# How a minibinder meets a PrcB-like protein from Orenia

The starting design is a 68-residue minibinder that lays one strand alongside a strand of its target, the protease stability complex PrcB-like protein from Orenia. A binder loop meets the target at one end of this pairing, and binder helices meet target loops at the other.

Target sequence: MKSKITLMLLLFLLLTGCNQNLLQEGELLYKNTEDLKGEWQESNYPEDSRFVLIDDKNLDQFQEELRGVKGLRLDDQLAIYITLGERPSGGYGIQIKQVRKKDNKLLVVVKAVGPEPTDVVTQIITYPYDIVKLPLEELGKIKKVIFISEKGNKLREKNL

Starting design: QVRRDPDNPDAERYSGVRLSPEQAEELAREARELGFDDPDLEDFLQSGPSEEELRAFERLRDLKRAAQ

Predicted structure:
Amino acid sequence: MKSKITLMLLLFLLLTGCNQNLLQEGELLYKNTEDLKGEWQESNYPEDSRFVLIDDKNLDQFQEELRGVKGLRLDDQLAIYITLGERPSGGYGIQIKQVRKKDNKLLVVVKAVGPEPTDVVTQIITYPYDIVKLPLEELGKIKKVIFISEKGNKLREKNL
Amino acid sequence: QVRRDPDNPDAERYSGVRLSPEQAEELAREARELGFDDPDLEDFLQSGPSEEELRAFERLRDLKRAAQ
């Protein structure tokens, strides 16, 4: 029956297209053109990594953690904060690459790097981070944030 | 480190690698032993140097050790 074959082809098309390219959805609000050198060497981010939004309601929770970051205040702004947490050495980095908005969702593309096994790195404990503050008036109402790797994989998701 | 991205004039960005106060003091002491005597050194290290700056310090430290 031709209808069965057509249905199967439509199902295959749906399966092949189910992984939408989150990297290109929505209106671009922020783009970092600096190139963070290196690659992330593991399949998962560290369990103490954090990918969060900071607003007036939760800013106090981060004051101690970020006290060394001069001038961190929110003046009608939303802060996007990402960190790898505690790393055993230098050679680690993390960066917000893009921020996009679609409907009430904020889509944040992140990149992390770690040292190669043969790299010579500083033997000190580090807390690599990146923070981008954006005006609330340009964001509007945000009900969900999705943090996405450069390869399009969903890293973290949170309803707001 | 506070940086303005020229492609995003309304955005503020803070980036780097935070250090504990104790590690910042130790790193400052090591930098002075290598000849970097800058009065703003502790403040710079407390706000978190860049990854590139940490790698540069490491290369200089390794050169000092190899010269001994």

All structures and outcomes here are computed predictions, and none has been checked by experiment. Each mutant is made from the working design, meaning the best so far, and is compared with it. Mutations are always in the binder.

## The paired strand and the helices beside it

Does E12W strengthen the binder's hold? Binder E12 pairs its backbone with target K133, lies against that lysine and forms a salt bridge with it.

Result: No, predicted binding gets weaker. The mutant cannot be placed reliably on the target. Tryptophan cannot supply the salt bridge, and its bulk may also disturb the strand pairing.

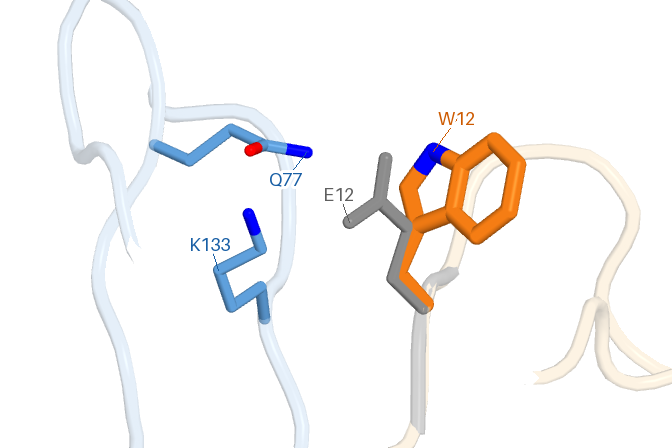
E12W beside target Q77 and K133, with the old side chain in gray, the new one in orange and target residues in blue. Each close-up shows one of several predicted models, with close polar atoms joined by dashes; a bond that most other predictions lack is treated as absent in the text.

Does Q23L improve affinity? Q23, in the binder's first helix, rests against target I125.

Result: No, predicted affinity is steady, and the mutation is not kept. Leucine rests against target I124 instead, apparently trading one contact for another of similar worth.

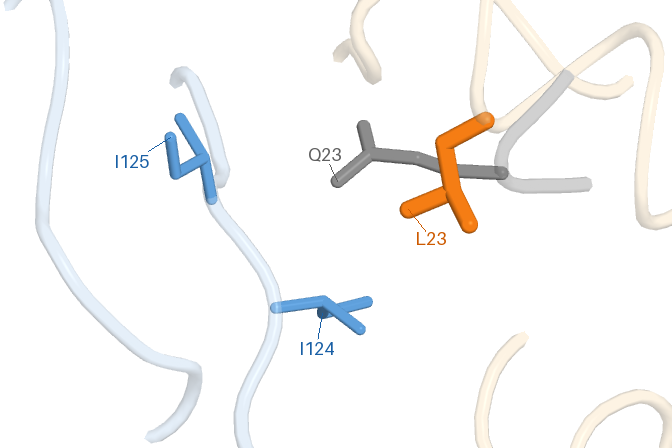
Q23L with target I124 and I125.

Does the E51S mutant outperform the working design? E51, in the binder's third helix, sits against target G90 and hydrogen-bonds to the backbone of G91.

Result: No, they are predicted to bind alike, so E51 stays. Serine bonds to the backbone of target Y92, which suggests that a short polar group can serve as well as a long charged one here.

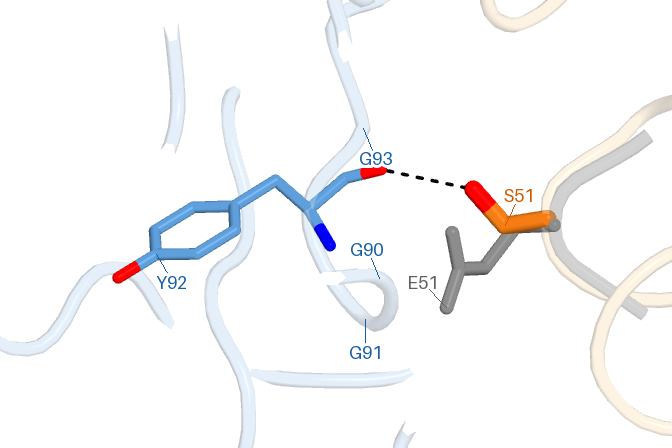
E51S near target G90, G91, Y92 and G93.

Is F57Q a favourable change for binding? F57 lies in the binder's third helix and has no lasting contact with the target.

Result: No, it is predicted to be unfavourable, and no dependable bound structure emerges. Target contacts do not explain this. The ring may support the binder's own fold in a way polar glutamine cannot.

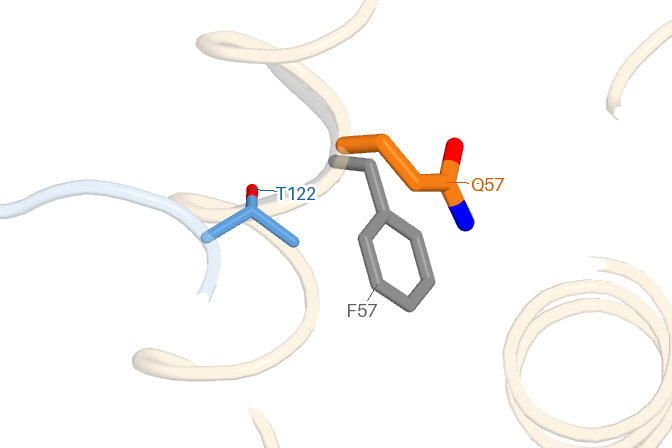
F57Q near target T122, with the mutant overlaid on the working design's pose.

Does L54Q tighten the binder's grip? L54, also in the binder's third helix, nestles against target I124.

Result: No, modelled binding weakens, and the mutant's position is uncertain. A polar amide is probably a poor substitute for leucine against a hydrophobic isoleucine.

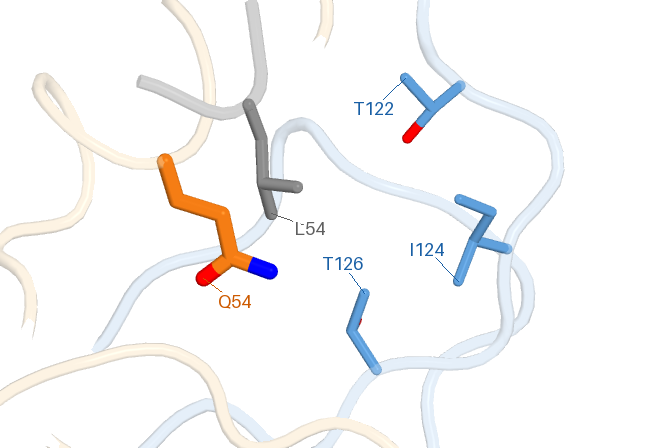
L54Q with target T122, I124 and T126.

Do R13K and R18A together improve affinity? Binder R13 forms salt bridges with target E34 and D130 and touches V132. Binder R18 lies against target E65, Y127 and Y129 and pairs its backbone with Y127.

Result: No, predicted affinity drops, with no trustworthy placement of the binder. Lysine keeps the positive charge, whereas alanine removes most of a well-packed side chain. R18A is therefore a plausible cause, but neither mutation is tried alone.

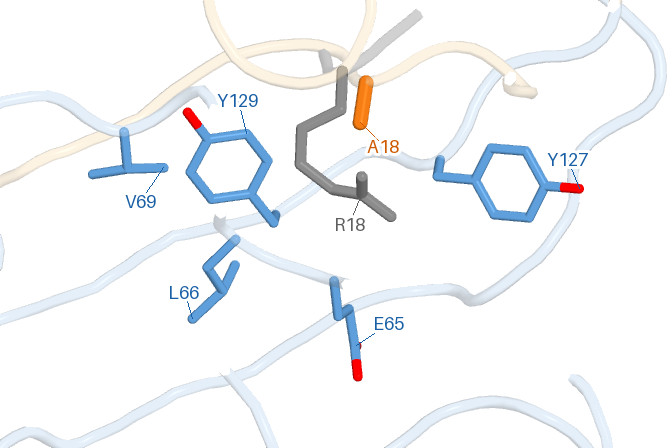
R18A with target E65, L66, V69, Y127 and Y129.

Does the S15N mutant bind better than the working design? S15, in the binder's strand, only grazes target Y129 and D130.

Result: No, the two perform alike in the prediction, and serine stays. Asparagine grazes the same residues. Elsewhere, binder D7, Y14 and L27 gain contacts with target T33, L72 and I124 respectively, without evident benefit.

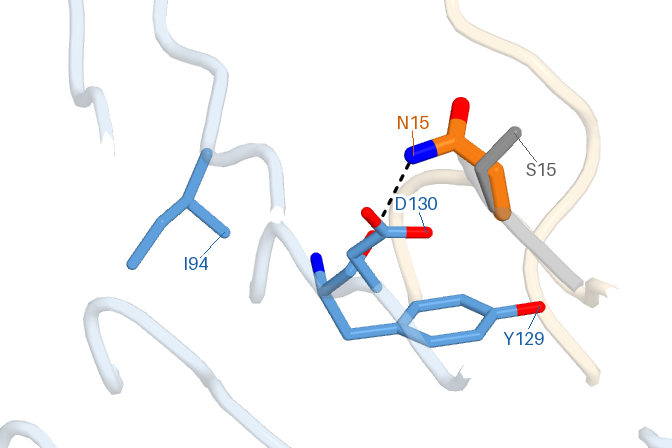
S15N near target I94, Y129 and D130.

## Loops, strand and helices across the binding face

Is R3L favourable for binding? R3, in the binder's N-terminal loop, brushes target E34.

Result: It is predicted to be neutral and is not kept. Leucine brushes target Y30 instead. Binder N8 gives up its hydrogen bond to the backbone of target K31 for packing and a bond to the backbone of L29, while binder P21 meets target R67. These shifts seem to balance out.

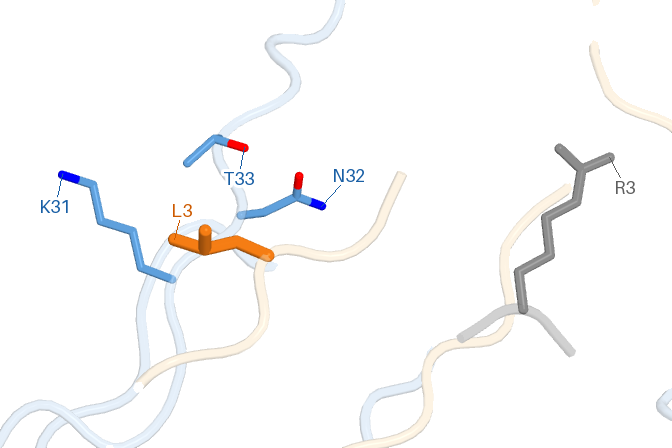
R3L near target K31, N32 and T33, with the old binder overlaid on the new pose.

Do G16W and L27G strengthen binding? Binder G16 pairs its backbone with target Y129, and binder L27, in the first helix, lightly touches target I124.

Result: No, predicted binding gets far weaker, and the mutant finds no reliable arrangement on the target. Tryptophan may crowd the paired strands, and glycine may loosen the helix, but their effects cannot be separated.

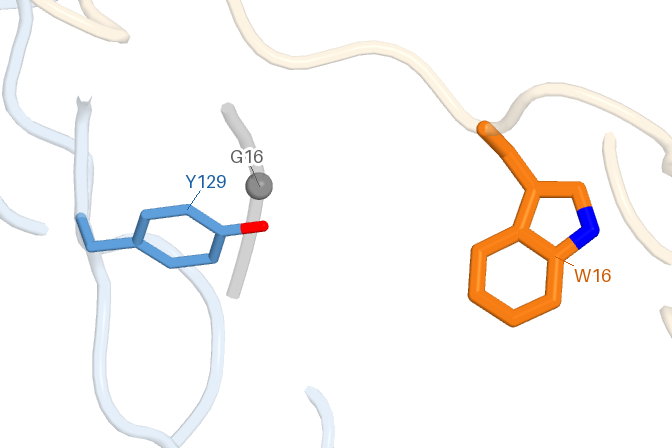
G16W beside target Y129, with the mutant overlaid on the working design's pose.

Does affinity improve with G48P and R55Q? Binder G48 sits in a loop with no regular target contact, while binder R55, in the third helix, skims target G91 and V121.

Result: No, computed affinity drops, and the bound structure is uncertain. Such faint contacts explain little. Proline might strain the loop, or the lost charge might matter. The starting design remains the working design.

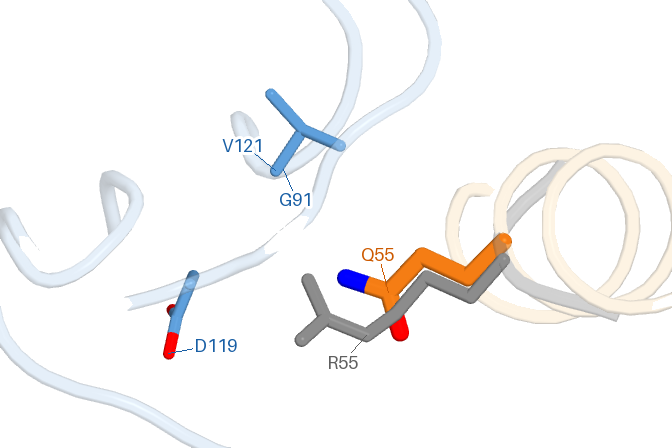
R55Q near target G91, D119 and V121, with the mutant overlaid on the working design's pose.

Does a mutant carrying V2F and Y14D outperform the working design? Binder V2, in the N-terminal loop, just reaches target K70. Binder Y14 covers target V69, G71, I131 and K133, hydrogen-bonds to the backbone of G71 and pairs its own backbone with I131.

Result: Yes, it is predicted to bind far better, and it becomes the working design. F2 takes over the tyrosine's patch and also touches target L72. D14 keeps the backbone pairing, and now both touches and hydrogen-bonds to target Y129. Binder E12 gains a hydrogen bond to target Q77, and binder P21 meets target R67.

The mutations may cooperate, with the smaller aspartate vacating a largely hydrophobic site for phenylalanine while finding a polar partner of its own. Neither can be credited alone.

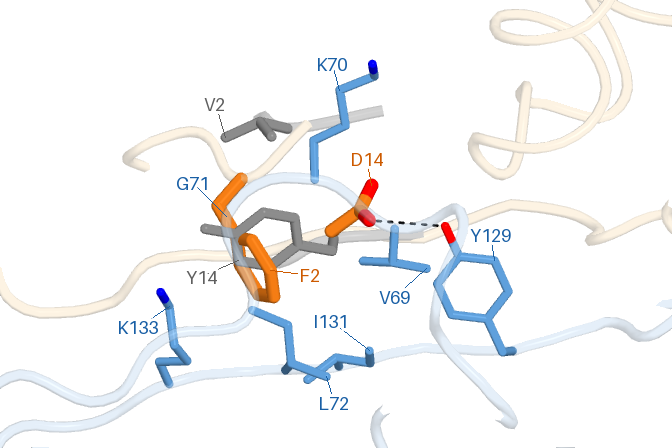
V2F and Y14D with target V69, K70, G71, L72, Y129, I131 and K133.

Do G48Q and L54Y strengthen this design's hold? Binder G48 now grazes target Y129, and binder L54 still rests on target I124.

Result: No, predicted binding is far weaker, and both are discarded. Q48 reaches target G68 and V69, but Y54 only skims target T122 and I124, and binder P21 loses target R67. Given the L54Q outcome, position 54 may need leucine's size and hydrophobicity, though losing the flexible glycine could also contribute.

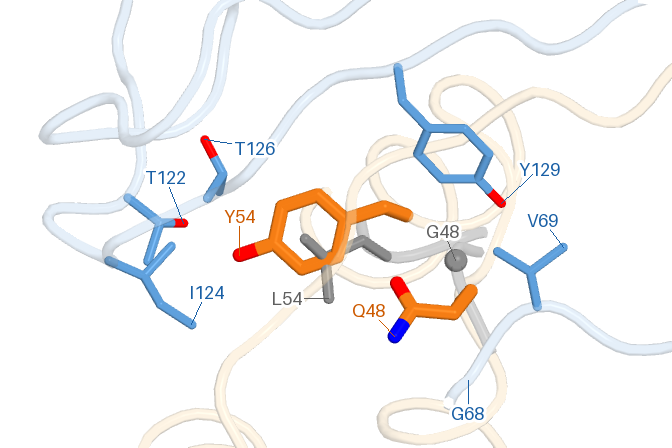
G48Q and L54Y with target G68, V69, T122, I124, T126 and Y129.

## Around the target's I124 loop

Does E58F improve affinity? E58, in the binder's third helix, lies against target T122.

Result: Yes, predicted affinity improves, and E58F joins V2F and Y14D in the working design. Phenylalanine touches both T122 and I124 of the target, and binder R55 gains a hydrogen bond to the backbone of target V120. The ring probably covers this loop's nonpolar surface better than a charged glutamate does.

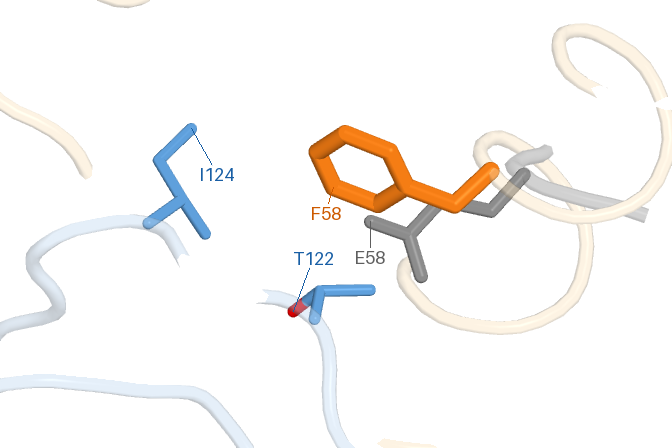
E58F with target T122 and I124.

Does the S20P mutant outperform the working design? S20, in the loop after the binder's strand, makes glancing contact with target Y127.

Result: No, their computed binding is similar, so serine stays. Proline settles against target I125 and Y127, but binder L19 and L27 lose target I124, and binder R55 loses its bond to target V120. The gains and losses appear to cancel.

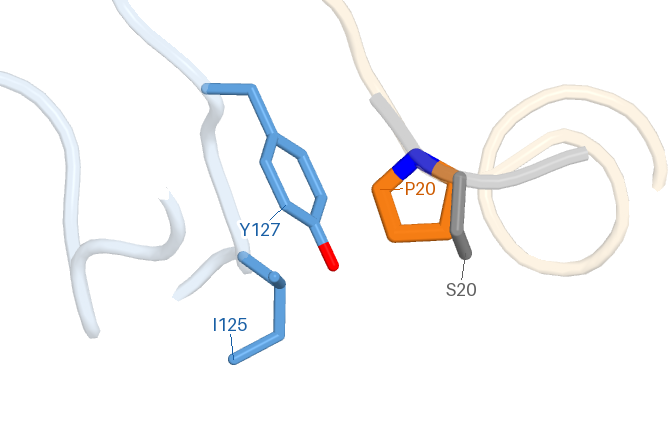
S20P with target I125 and Y127.

Is L27F a favourable change? In the working design, binder L27 sits against target I124.

Result: It is neutral for predicted binding and is left out. Phenylalanine touches the same isoleucine, while binder Q23 loses its contact there. The larger ring may simply take over surface that is already covered.

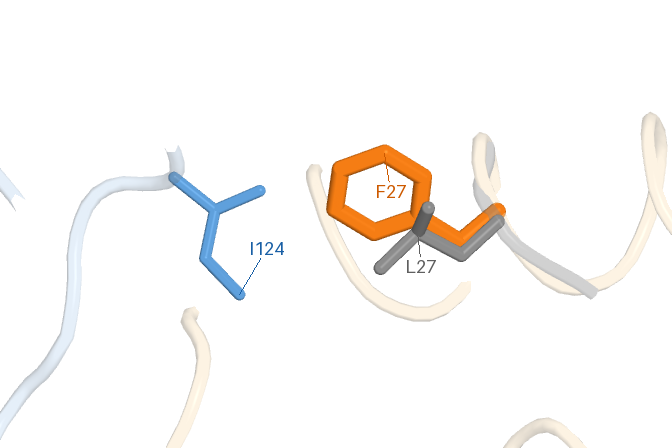
L27F beside target I124.

## The binder loop facing target Y30

Does N8F strengthen binding? Binder N8 leans on target Y30 and hydrogen-bonds to the backbone of K31.

Result: No, predicted binding stays roughly where it is, and N8 remains. The ring spreads over target L28, L29, Y30 and K31, and binder F2 picks up target K70. The wider packing may only make up for the lost hydrogen bond.

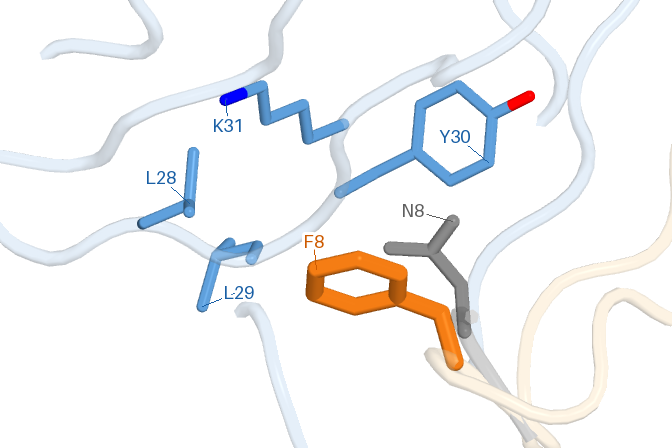
N8F with target L28, L29, Y30 and K31.

Does A11V improve affinity? Binder A11 also rests against target Y30.

Result: No, modelled affinity is steady, and alanine stays. Valine keeps that contact without finding a new partner, while neighbouring binder E12 loses its salt bridge to target K133. Any gain from the extra bulk may be offset by that loss.

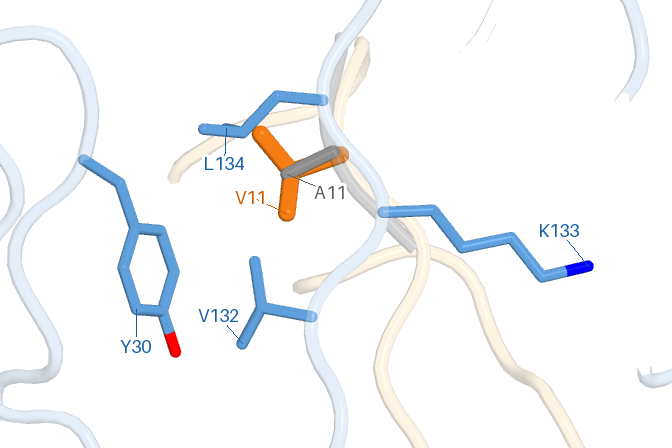
A11V with target Y30, V132, K133 and L134.

## The interface as a whole

The best design carries V2F, Y14D and E58F, and is predicted to bind far better than the starting design.

Final design: QFRRDPDNPDAERDSGVRLSPEQAEELAREARELGFDDPDLEDFLQSGPSEEELRAFFRLRDLKRAAQ

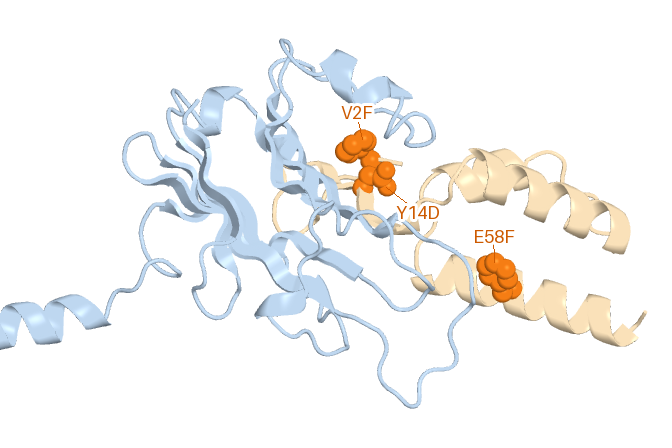
The final complex, with the target in pale blue, the binder in pale orange and the side chains from V2F, Y14D and E58F as orange spheres.

What does this target want from a binder? The predictions favour a strand whose positions 12, 14, 16 and 18 pair with the backbone of target K133, I131, Y129 and Y127. Its side chains add to this: binder E12 and R13 meet opposite charges, and the long R18 lies against target E65, Y127 and Y129.

They also favour hydrophobic cover at two sites. Phenylalanine at binder position 2, together with aspartate at 14, fits the patch around target V69, L72 and I131. Leucine at 54 and phenylalanine at 58 suit target I124 and its loop. Binder positions 3, 8, 11, 15, 20, 23, 27 and 51 tolerate the single mutations tried, but gain nothing from them.

The predictions argue against tryptophan at 12 and glutamine at 54 or 57, even though 57 has no steady contact with the target. They also disfavour R13K with R18A, G48P with R55Q and, most strongly, G16W with L27G and G48Q with L54Y, although those warnings apply to the pairs and not to either member alone.